Nanobody design against crystal protein ET79

The target was crystal protein ET79 from Bacteroidota, possibly a single domain of it: MARSVKMTVNNNTGKVLKLRPQEPVHGKFTSGPPATIEASGSWTCTTRTGGSYGPEGTVTYETDGGNTTVEFYYNHPVGSGASSYRVSANPSDSMGYEIKGSFKGHDQNITFELYPIS

The starting nanobody, numbered sequentially along its chain, was: QVQLVESGGGLVQAGGSLRLSCAASGRTSSILLMGWFRQAPGKERESVAAIFVKRGRAHYADSVKGRFTISRDNSKNTVYLQMNSLKPEDTAVYYCAAGKGLSLFSPERYDYWGQGTQVTVSS

A model of the two together, with the target as the first chain:
């Protein structure tokens, strides 16, 4: 069965995020990650036609001249497996975050919110 | 291994103020985030405010912005919630929480919880 995940980043840090180019581990982008995120940006990953794997991957952005990264992990498997989503910054204490969504159904909408720590 | 003890709850008239305190003890060096949550009868626990313990940046739920202030006393491992202009809708059990991660508003991502303190705002 087809699966899709639309992922939106709401960036409240006051910093511009710049994309590090990446391909999904599984699935395909039907709407690719934007090259930059100022206030908000989104992407969508879906099951490939005939594929056995749901959308999975990591989208990574950088800021602070490349000294700070934030990584958005998503995994929305086919079948009965639970979806999982993570936000990981490096350095690990660089920003706060929140992950929102119903986390249910074949077509999910997930919002990652980023917040300044200082 | 981390204990949180709330105090300062009580009964107050609408328009009044209360100050909640949360004292943290035990192995607090791993705590990155402290926050206040509240739960009214028949409702889910919701985030009120959160503060990053090292840098002190605070974040608030929309329903309390401008009325509530979260702060931290660096010397005492204590977090405060100053609640001004209280409304009957603020009536709830208020919980202090502490987290080793940086997720601000989801109760399931906080690692340690206090027992709660009742705040009742009468009209």
């Amino acid at each position: 069965m087809a699966r899709s995940v639309k992922m939106t980043v709401n960036n409240n840090t006051g910093k511009v995020l710049k994309l590090r180019p990446q391909e999904p581990v599984h699935g395909k982008f039907t709407s690719g990650p934007p090259a930059t995120i100022e206030a908000s940006g989104s992407w969508t990953c879906t099951t490939r036609t005939g594929g056995s794997y749901g959308p999975e991957g990591t989208v990574t952005y950088e800021t602070d001249g490349g000294n700070t990264t934030v990584e958005f992990y998503y995994n929305h498997p086919v079948g009965s497996g639970a979806s999982s989503y993570r936000v990981s910054a490096n350095p690990s204490d660089s920003m706060g975050y929140e992950i929102k969504g119903s986390f249910k159904g074949h077509d999910q909408n997930i919002t990652f919110e980023l917040y300044p720590i200082s | 291994q981390v204990q949180l003890v709330e105090s300062g709850g009580g009964l107050v008239q609408a328009g009044g103020s209360l100050r909640l305190s949360c004292a943290a003890s035990g192995r607090t060096s791993s705590i990155l985030l402290m926050g206040w949550f509240r739960q009214a009868p028949g409702k889910e626990r919701e985030s009120v405010a959160a503060i990053f313990v090292k840098r002190g940046r605070a974040h608030y739920a929309d329903s309390v912005k401008g009325r509530f202030t979260i702060s931290r006393d660096n010397s005492k491992n204590t977090v405060y919630l100053q609640m001004n202009s209280l409304k009957p809708e603020d009536t709830a059990v208020y919980y202090c929480a502490a987290g080793k991660g940086l997720s601000l508003f989801s109760p399931e991502r906080y690692d340690y919880w206090g027992q709660g303190t009742q705040v009742t705002v009468s009209s």

All structures and outcomes here were predicted by computation, not measured.

The first candidate, with p.Leu32Lys in CDR1 and p.Ser103Phe in CDR3, was expected to strengthen the complex. Binder Ser103 had touched target Tyr97 and hydrogen-bonded to Glu98. Phenylalanine traded that bond for contact with target Val87, Tyr97 and Ile99, a hydrophobic patch suited to a ring. Lys32 only grazed target Ser92, although the two effects were not separated. This became the working design.

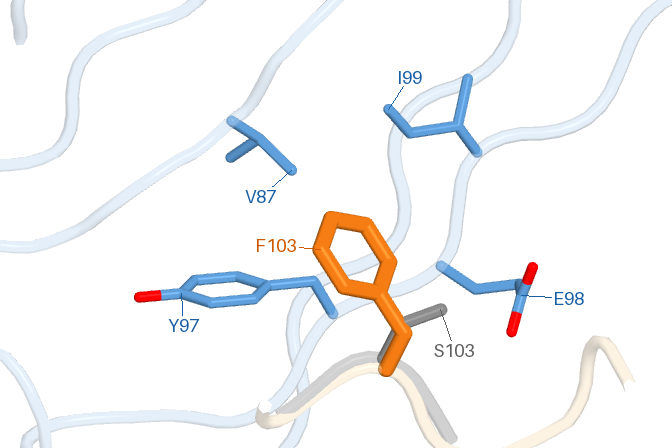
The p.Ser103Phe site by target Val87, Tyr97, Glu98 and Ile99, with the old side chain gray, the new one orange and target residues blue. Only one of the repeated predictions is pictured each time, with dashes for its possible hydrogen bonds; the text counts only contacts that most of the models share.

Introduced into the binder, p.Phe52Tyr and p.Leu104Val gave a much lower predicted affinity. In CDR2, Phe52 had rested against target Gly96 and Ile117, while Leu104 in CDR3 had covered Gly96, Tyr97 and Tyr115. The candidate could not be placed reliably on the target, so the effects of the added hydroxyl and shorter side chain stayed unclear.

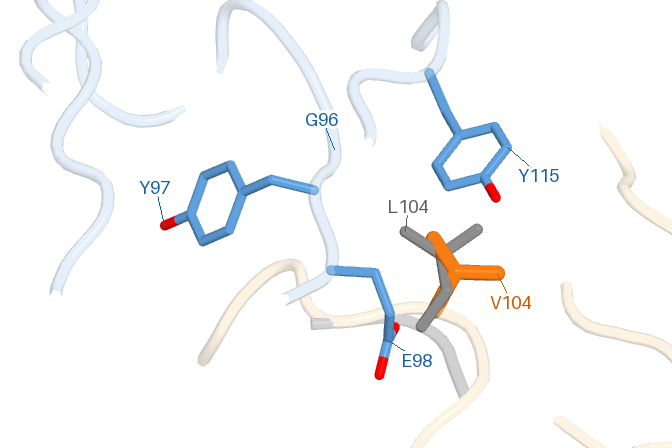
The p.Leu104Val site by target Gly96, Tyr97, Glu98 and Tyr115.

For predicted binding, p.Arg55Gln with p.Ser106Tyr was strongly detrimental. Binder Arg55 had lain along target Ile117 and Ser118, and Ser106 had hydrogen-bonded to Glu98 through both backbone and side chain. No dependable complex emerged. Losing a positive charge or replacing a small hydrogen-bonding residue with a bulky ring could each have contributed.

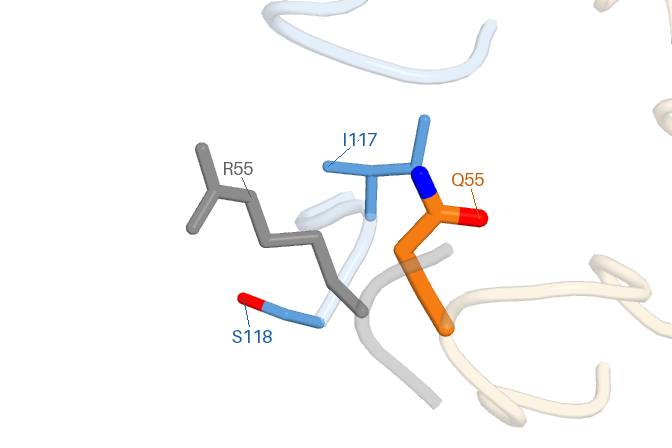
The p.Arg55Gln site by target Ile117 and Ser118.

Engineered into the working design, p.Leu102Ile and p.Phe103Leu greatly loosened modelled binding, leaving the binder's position uncertain. Binder Leu102 had formed a backbone hydrogen bond with target Tyr97, next to the hydrophobic contacts of Phe103. Both replacements were hydrophobic too, which suggested that shape mattered here.

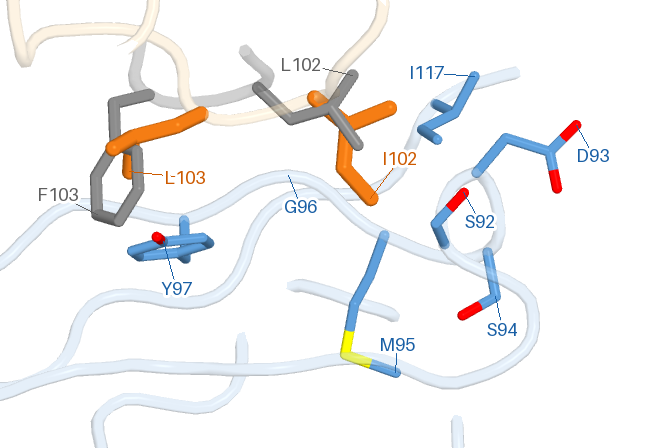
The p.Leu102Ile and p.Phe103Leu sites by target Asp93, Tyr97 and Ile117.

The pair p.Arg57Lys and p.Leu102Met was expected to strengthen the complex. Binder Met102 kept the backbone bond to target Tyr97 and also reached Asp93, plausibly because its chain is long and flexible. Lys57 in CDR2 still lay against target Pro116, Ile117 and Ser118, though hydrogen bonds to the last two disappeared. Binder Lys32 gained one to target Ser92. Both mutations entered the working design.

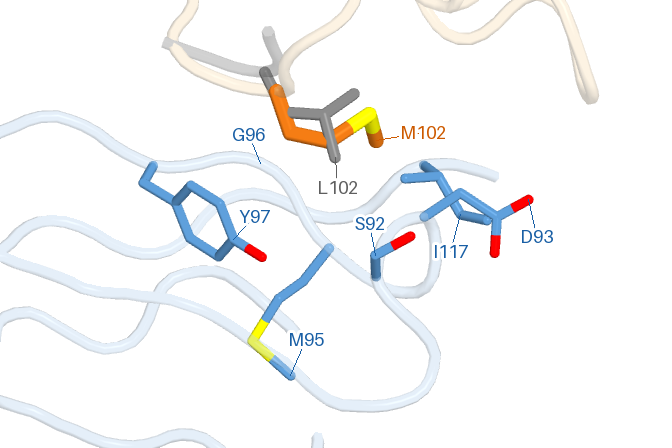
The p.Leu102Met site by target Ser92, Asp93, Tyr97 and Ile117.

Together, p.Lys57Phe and p.Phe105Tyr gave a compromised predicted affinity. Binder Phe57 touched the same target residues as lysine, and Tyr105 in CDR3 kept the contacts with target Glu98 and Tyr115. Neither gained a partner, while binder Arg55 lost target Ile117 and Leu104 lost side-chain contact with Tyr97, perhaps through a small shift of the loops.

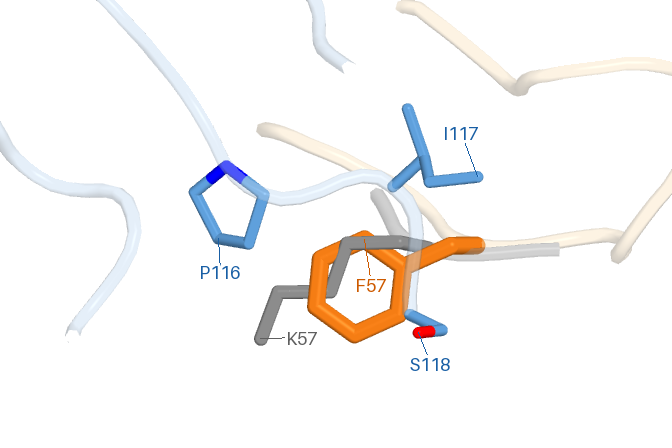
The p.Lys57Phe site by target Pro116, Ile117 and Ser118.

As far as predicted binding went, p.Leu104Val with p.Phe105Trp was about neutral. Binder Val104 no longer leaned on target Tyr97 but kept its backbone bond there and added one to Glu98. Trp105 retained phenylalanine's contacts and hydrogen-bonded to target Tyr115. Gains and losses may have cancelled, and the working design stayed unchanged.

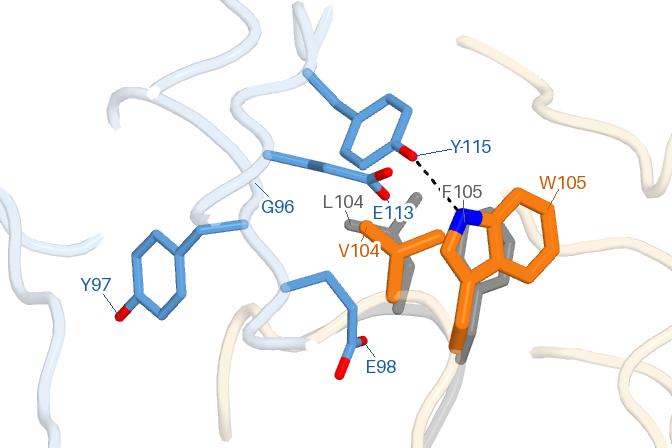
The p.Leu104Val and p.Phe105Trp sites by target Gly96, Tyr97, Glu98 and Tyr115.

Built into the working design, p.Met102Asn and p.Phe103Ser sharply loosened modelled binding. Binder Asn102 exchanged contact with target Asp93 for a hydrogen bond to the Ser92 backbone. Ser103 recovered its bond to Glu98 but gave up Val87 and Ile99, and binder Leu104 lost its packing against target Gly96 and Tyr97. Small polar groups were apparently poor substitutes for hydrophobic coverage.

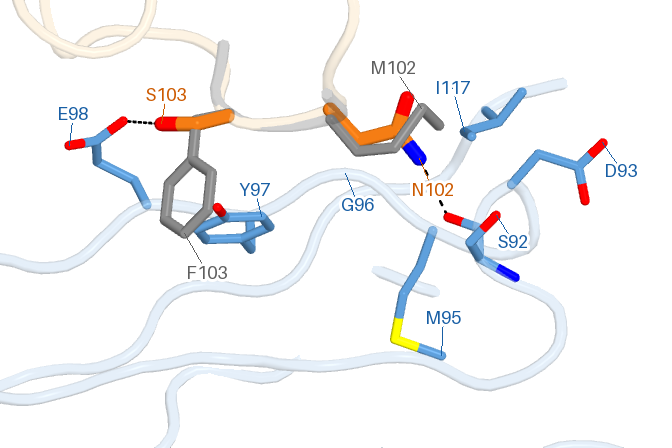
The p.Met102Asn and p.Phe103Ser sites by target Ser92, Asp93, Tyr97 and Glu98.

Two CDR2 mutations, p.Lys54Trp and p.His59Gly, were expected to weaken the complex severely. Binder Lys54 had formed a salt bridge with target Asp93, and His59 had met Tyr115 and Pro116, hydrogen-bonding to the latter's backbone. No trustworthy arrangement was found. Tryptophan has no charge and glycine no side chain, so either loss might have been responsible.

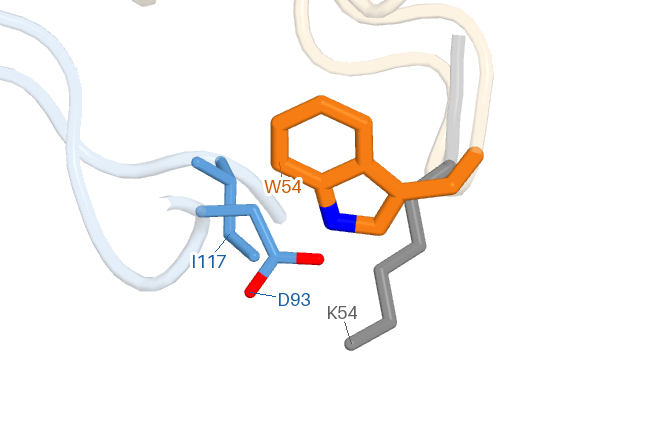
The p.Lys54Trp variant laid onto the earlier design's pose, by target Asp93 and Ile117.

Introduced into CDR3, p.Phe103Pro and p.Arg109Lys gave a far poorer predicted affinity, with no settled binding mode. Binder Arg109 had only brushed target Ile99, whereas Phe103 had spanned Val87, Tyr97, Glu98 and Ile99. Proline, which removes the aromatic ring and constrains the backbone, seemed the likelier cause.

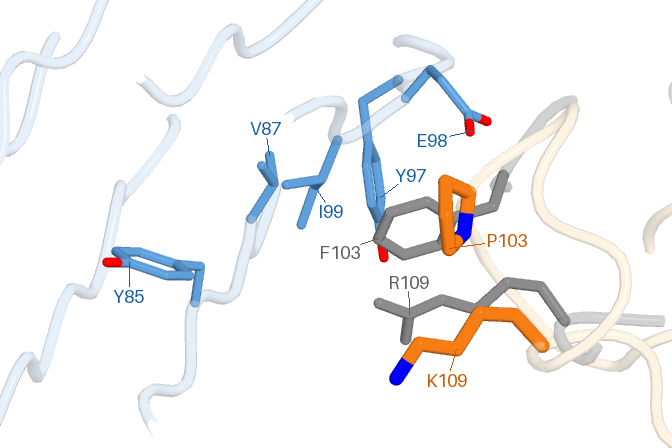
The p.Phe103Pro and p.Arg109Lys sites by target Val87, Tyr97, Glu98 and Ile99.

In terms of computed binding, p.Arg55Phe with p.Arg109Tyr was highly detrimental. Rings replaced two positive binder side chains, one beside target Ile117 and Ser118 and one just reaching Ile99. The model gave no reliable placement, but losing charge near a surface bearing Asp93 and Glu98 was a possible reason.

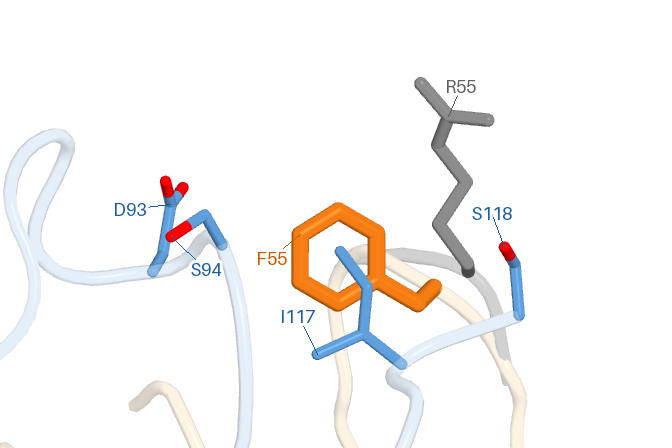
The p.Arg55Phe variant laid onto the earlier design's pose, by target Asp93, Ser94, Ile117 and Ser118.

Placed in the working design, p.Leu104Phe and p.Phe105Trp loosened predicted binding drastically. Binder Phe104 kept only target Tyr115, losing Gly96 and Tyr97 along with the backbone bond, and Ser106 lost its backbone bond to Glu98. Trp105 still met target Glu98 and Tyr115. Since it had been tolerated beside Val104, the ring at 104 was implicated, probably being too bulky to let the backbones pair.

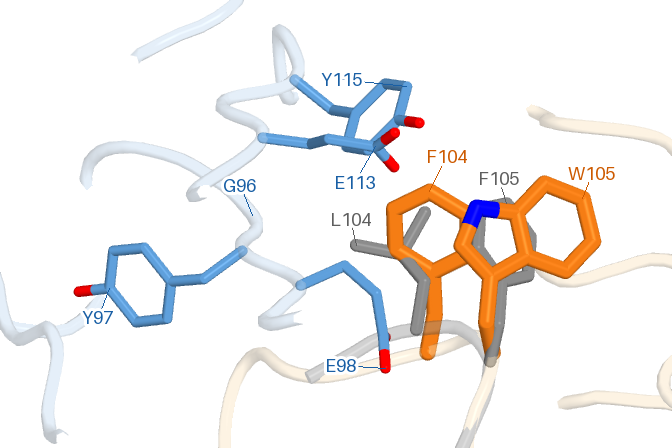
The p.Leu104Phe and p.Phe105Trp sites by target Gly96, Tyr97, Glu98 and Tyr115.

A candidate with p.Arg55Lys and p.Gly99Asn was expected to strengthen the complex. Binder Lys55 kept arginine's charge and its contacts with target Ile117 and Ser118. Binder position 99, in CDR3, made no steady target contact before or after, and Lys32 lost its bond to target Ser92. The contacts did not explain the gain. This became the working design.

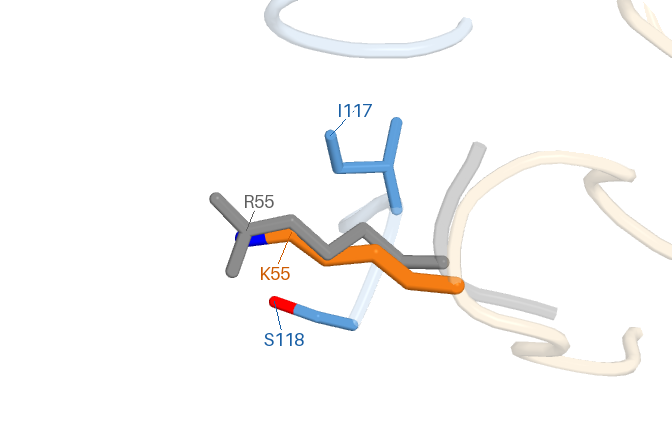
The p.Arg55Lys site by target Ile117 and Ser118.

With p.Phe52Tyr and p.Phe103Tyr in the binder, predicted affinity was roughly conserved. Tyr52 added hydrogen bonds to the backbone of target Gly96 and Pro116. Tyr103 bonded to the Val87 backbone but lost packing against Val87 and Glu98, so the hydroxyls may have merely traded one interaction for another. Tyr52 and Val104, unfavorable together earlier, had now each been tolerated in other settings. The working design was retained.

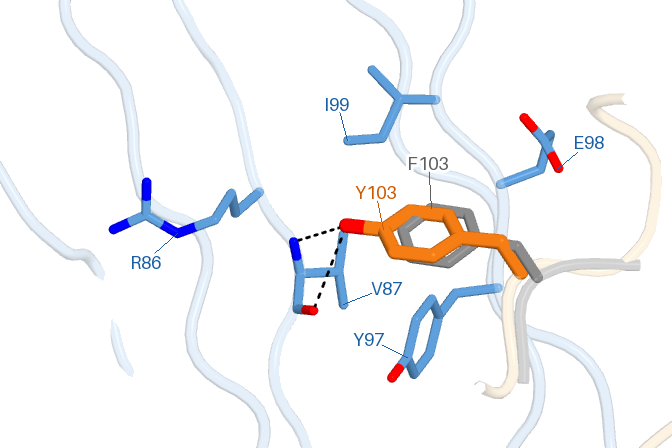
The p.Phe103Tyr site by target Val87, Tyr97, Glu98 and Ile99.

For modelled binding, p.Lys55Arg with p.Met102Phe was detrimental. Binder Phe102 added target Ser92 and Ile117 to methionine's contacts, while Arg55 lost Ile117 and kept only Ser118. The ring may have crowded its neighbor away from Ile117, but the return to arginine could itself have carried the cost.

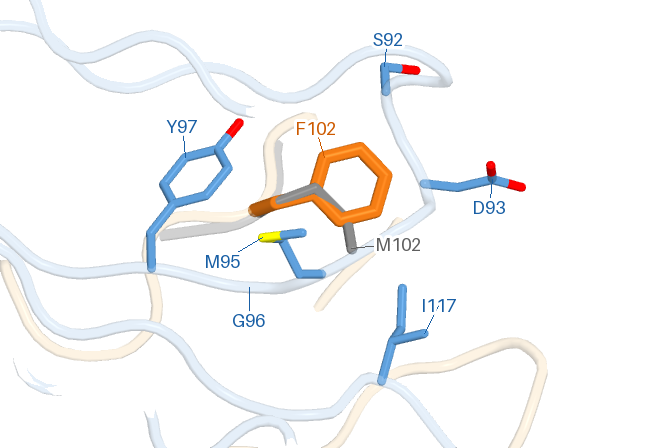
The p.Met102Phe site by target Ser92, Asp93, Tyr97 and Ile117.

Engineered into CDR2, p.Phe52Leu and p.His59Asn greatly loosened predicted binding. Binder Leu52 kept target Ile117 but touched Asp93 in place of Gly96. Asn59 preserved the bond to the Pro116 backbone but no longer nestled against Tyr115 and Pro116, and binder Phe103 lost target Val87. New polar contacts, including a salt bridge from binder Lys55 to target Asp93, apparently could not make up for the two rings.

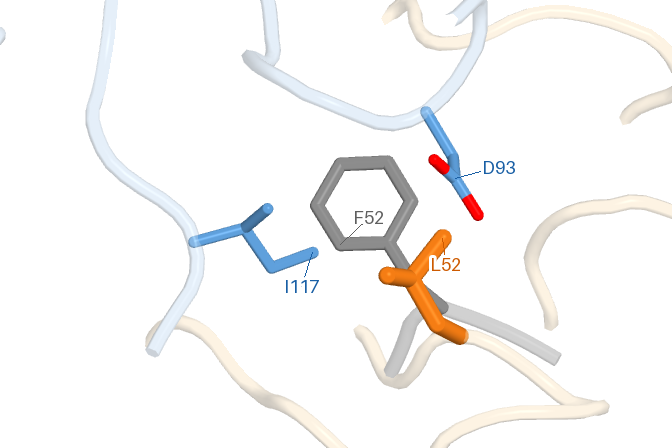
The p.Phe52Leu site by target Asp93 and Ile117, with the old binder laid onto the new pose.

The best design overall carried p.Leu32Lys, p.Arg55Lys, p.Arg57Lys, p.Gly99Asn, p.Leu102Met and p.Ser103Phe. It had a confidently modelled interface and was predicted to bind far better than the starting nanobody: QVQLVESGGGLVQAGGSLRLSCAASGRTSSIKLMGWFRQAPGKERESVAAIFVKKGKAHYADSVKGRFTISRDNSKNTVYLQMNSLKPEDTAVYYCAANKGMFLFSPERYDYWGQGTQVTVSS

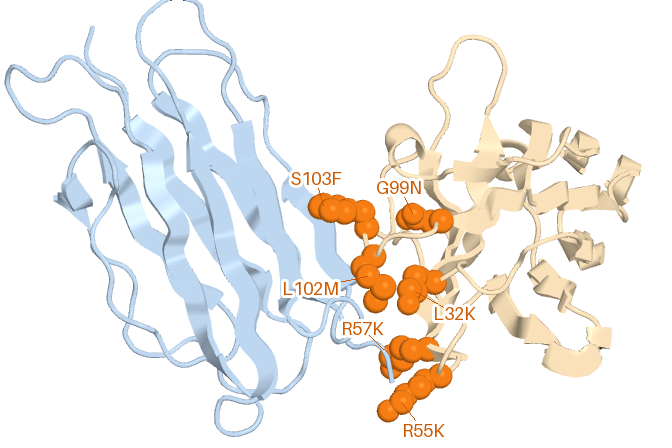
The final complex, with the target pale blue, the binder pale orange and side chains differing from the start as orange spheres.

The predictions favored a CDR3 whose backbone at 102 and 104–106 hydrogen-bonded to target Tyr97 and Glu98. Along it they preferred flexible methionine at 102, an aromatic ring at 103 over target Val87 and Ile99, leucine or possibly valine at 104, an aromatic at 105 against target Tyr115, and serine at 106 for Glu98. In CDR2 they favored an aromatic at 52 over target Gly96 and Ile117, Lys54 opposite Asp93, lysines at 55 and 57 along the target's C-terminal residues, and His59 against Tyr115 and Pro116.

The predictions disfavored a ring at binder 104, non-aromatic residues at 103, removal of the CDR2 positive charges, and loss of the rings at 52 and 59. Extra hydrogen bonds did not appear to repay lost hydrophobic contact. Because mutations came in pairs, most of these single-position preferences remained inferences.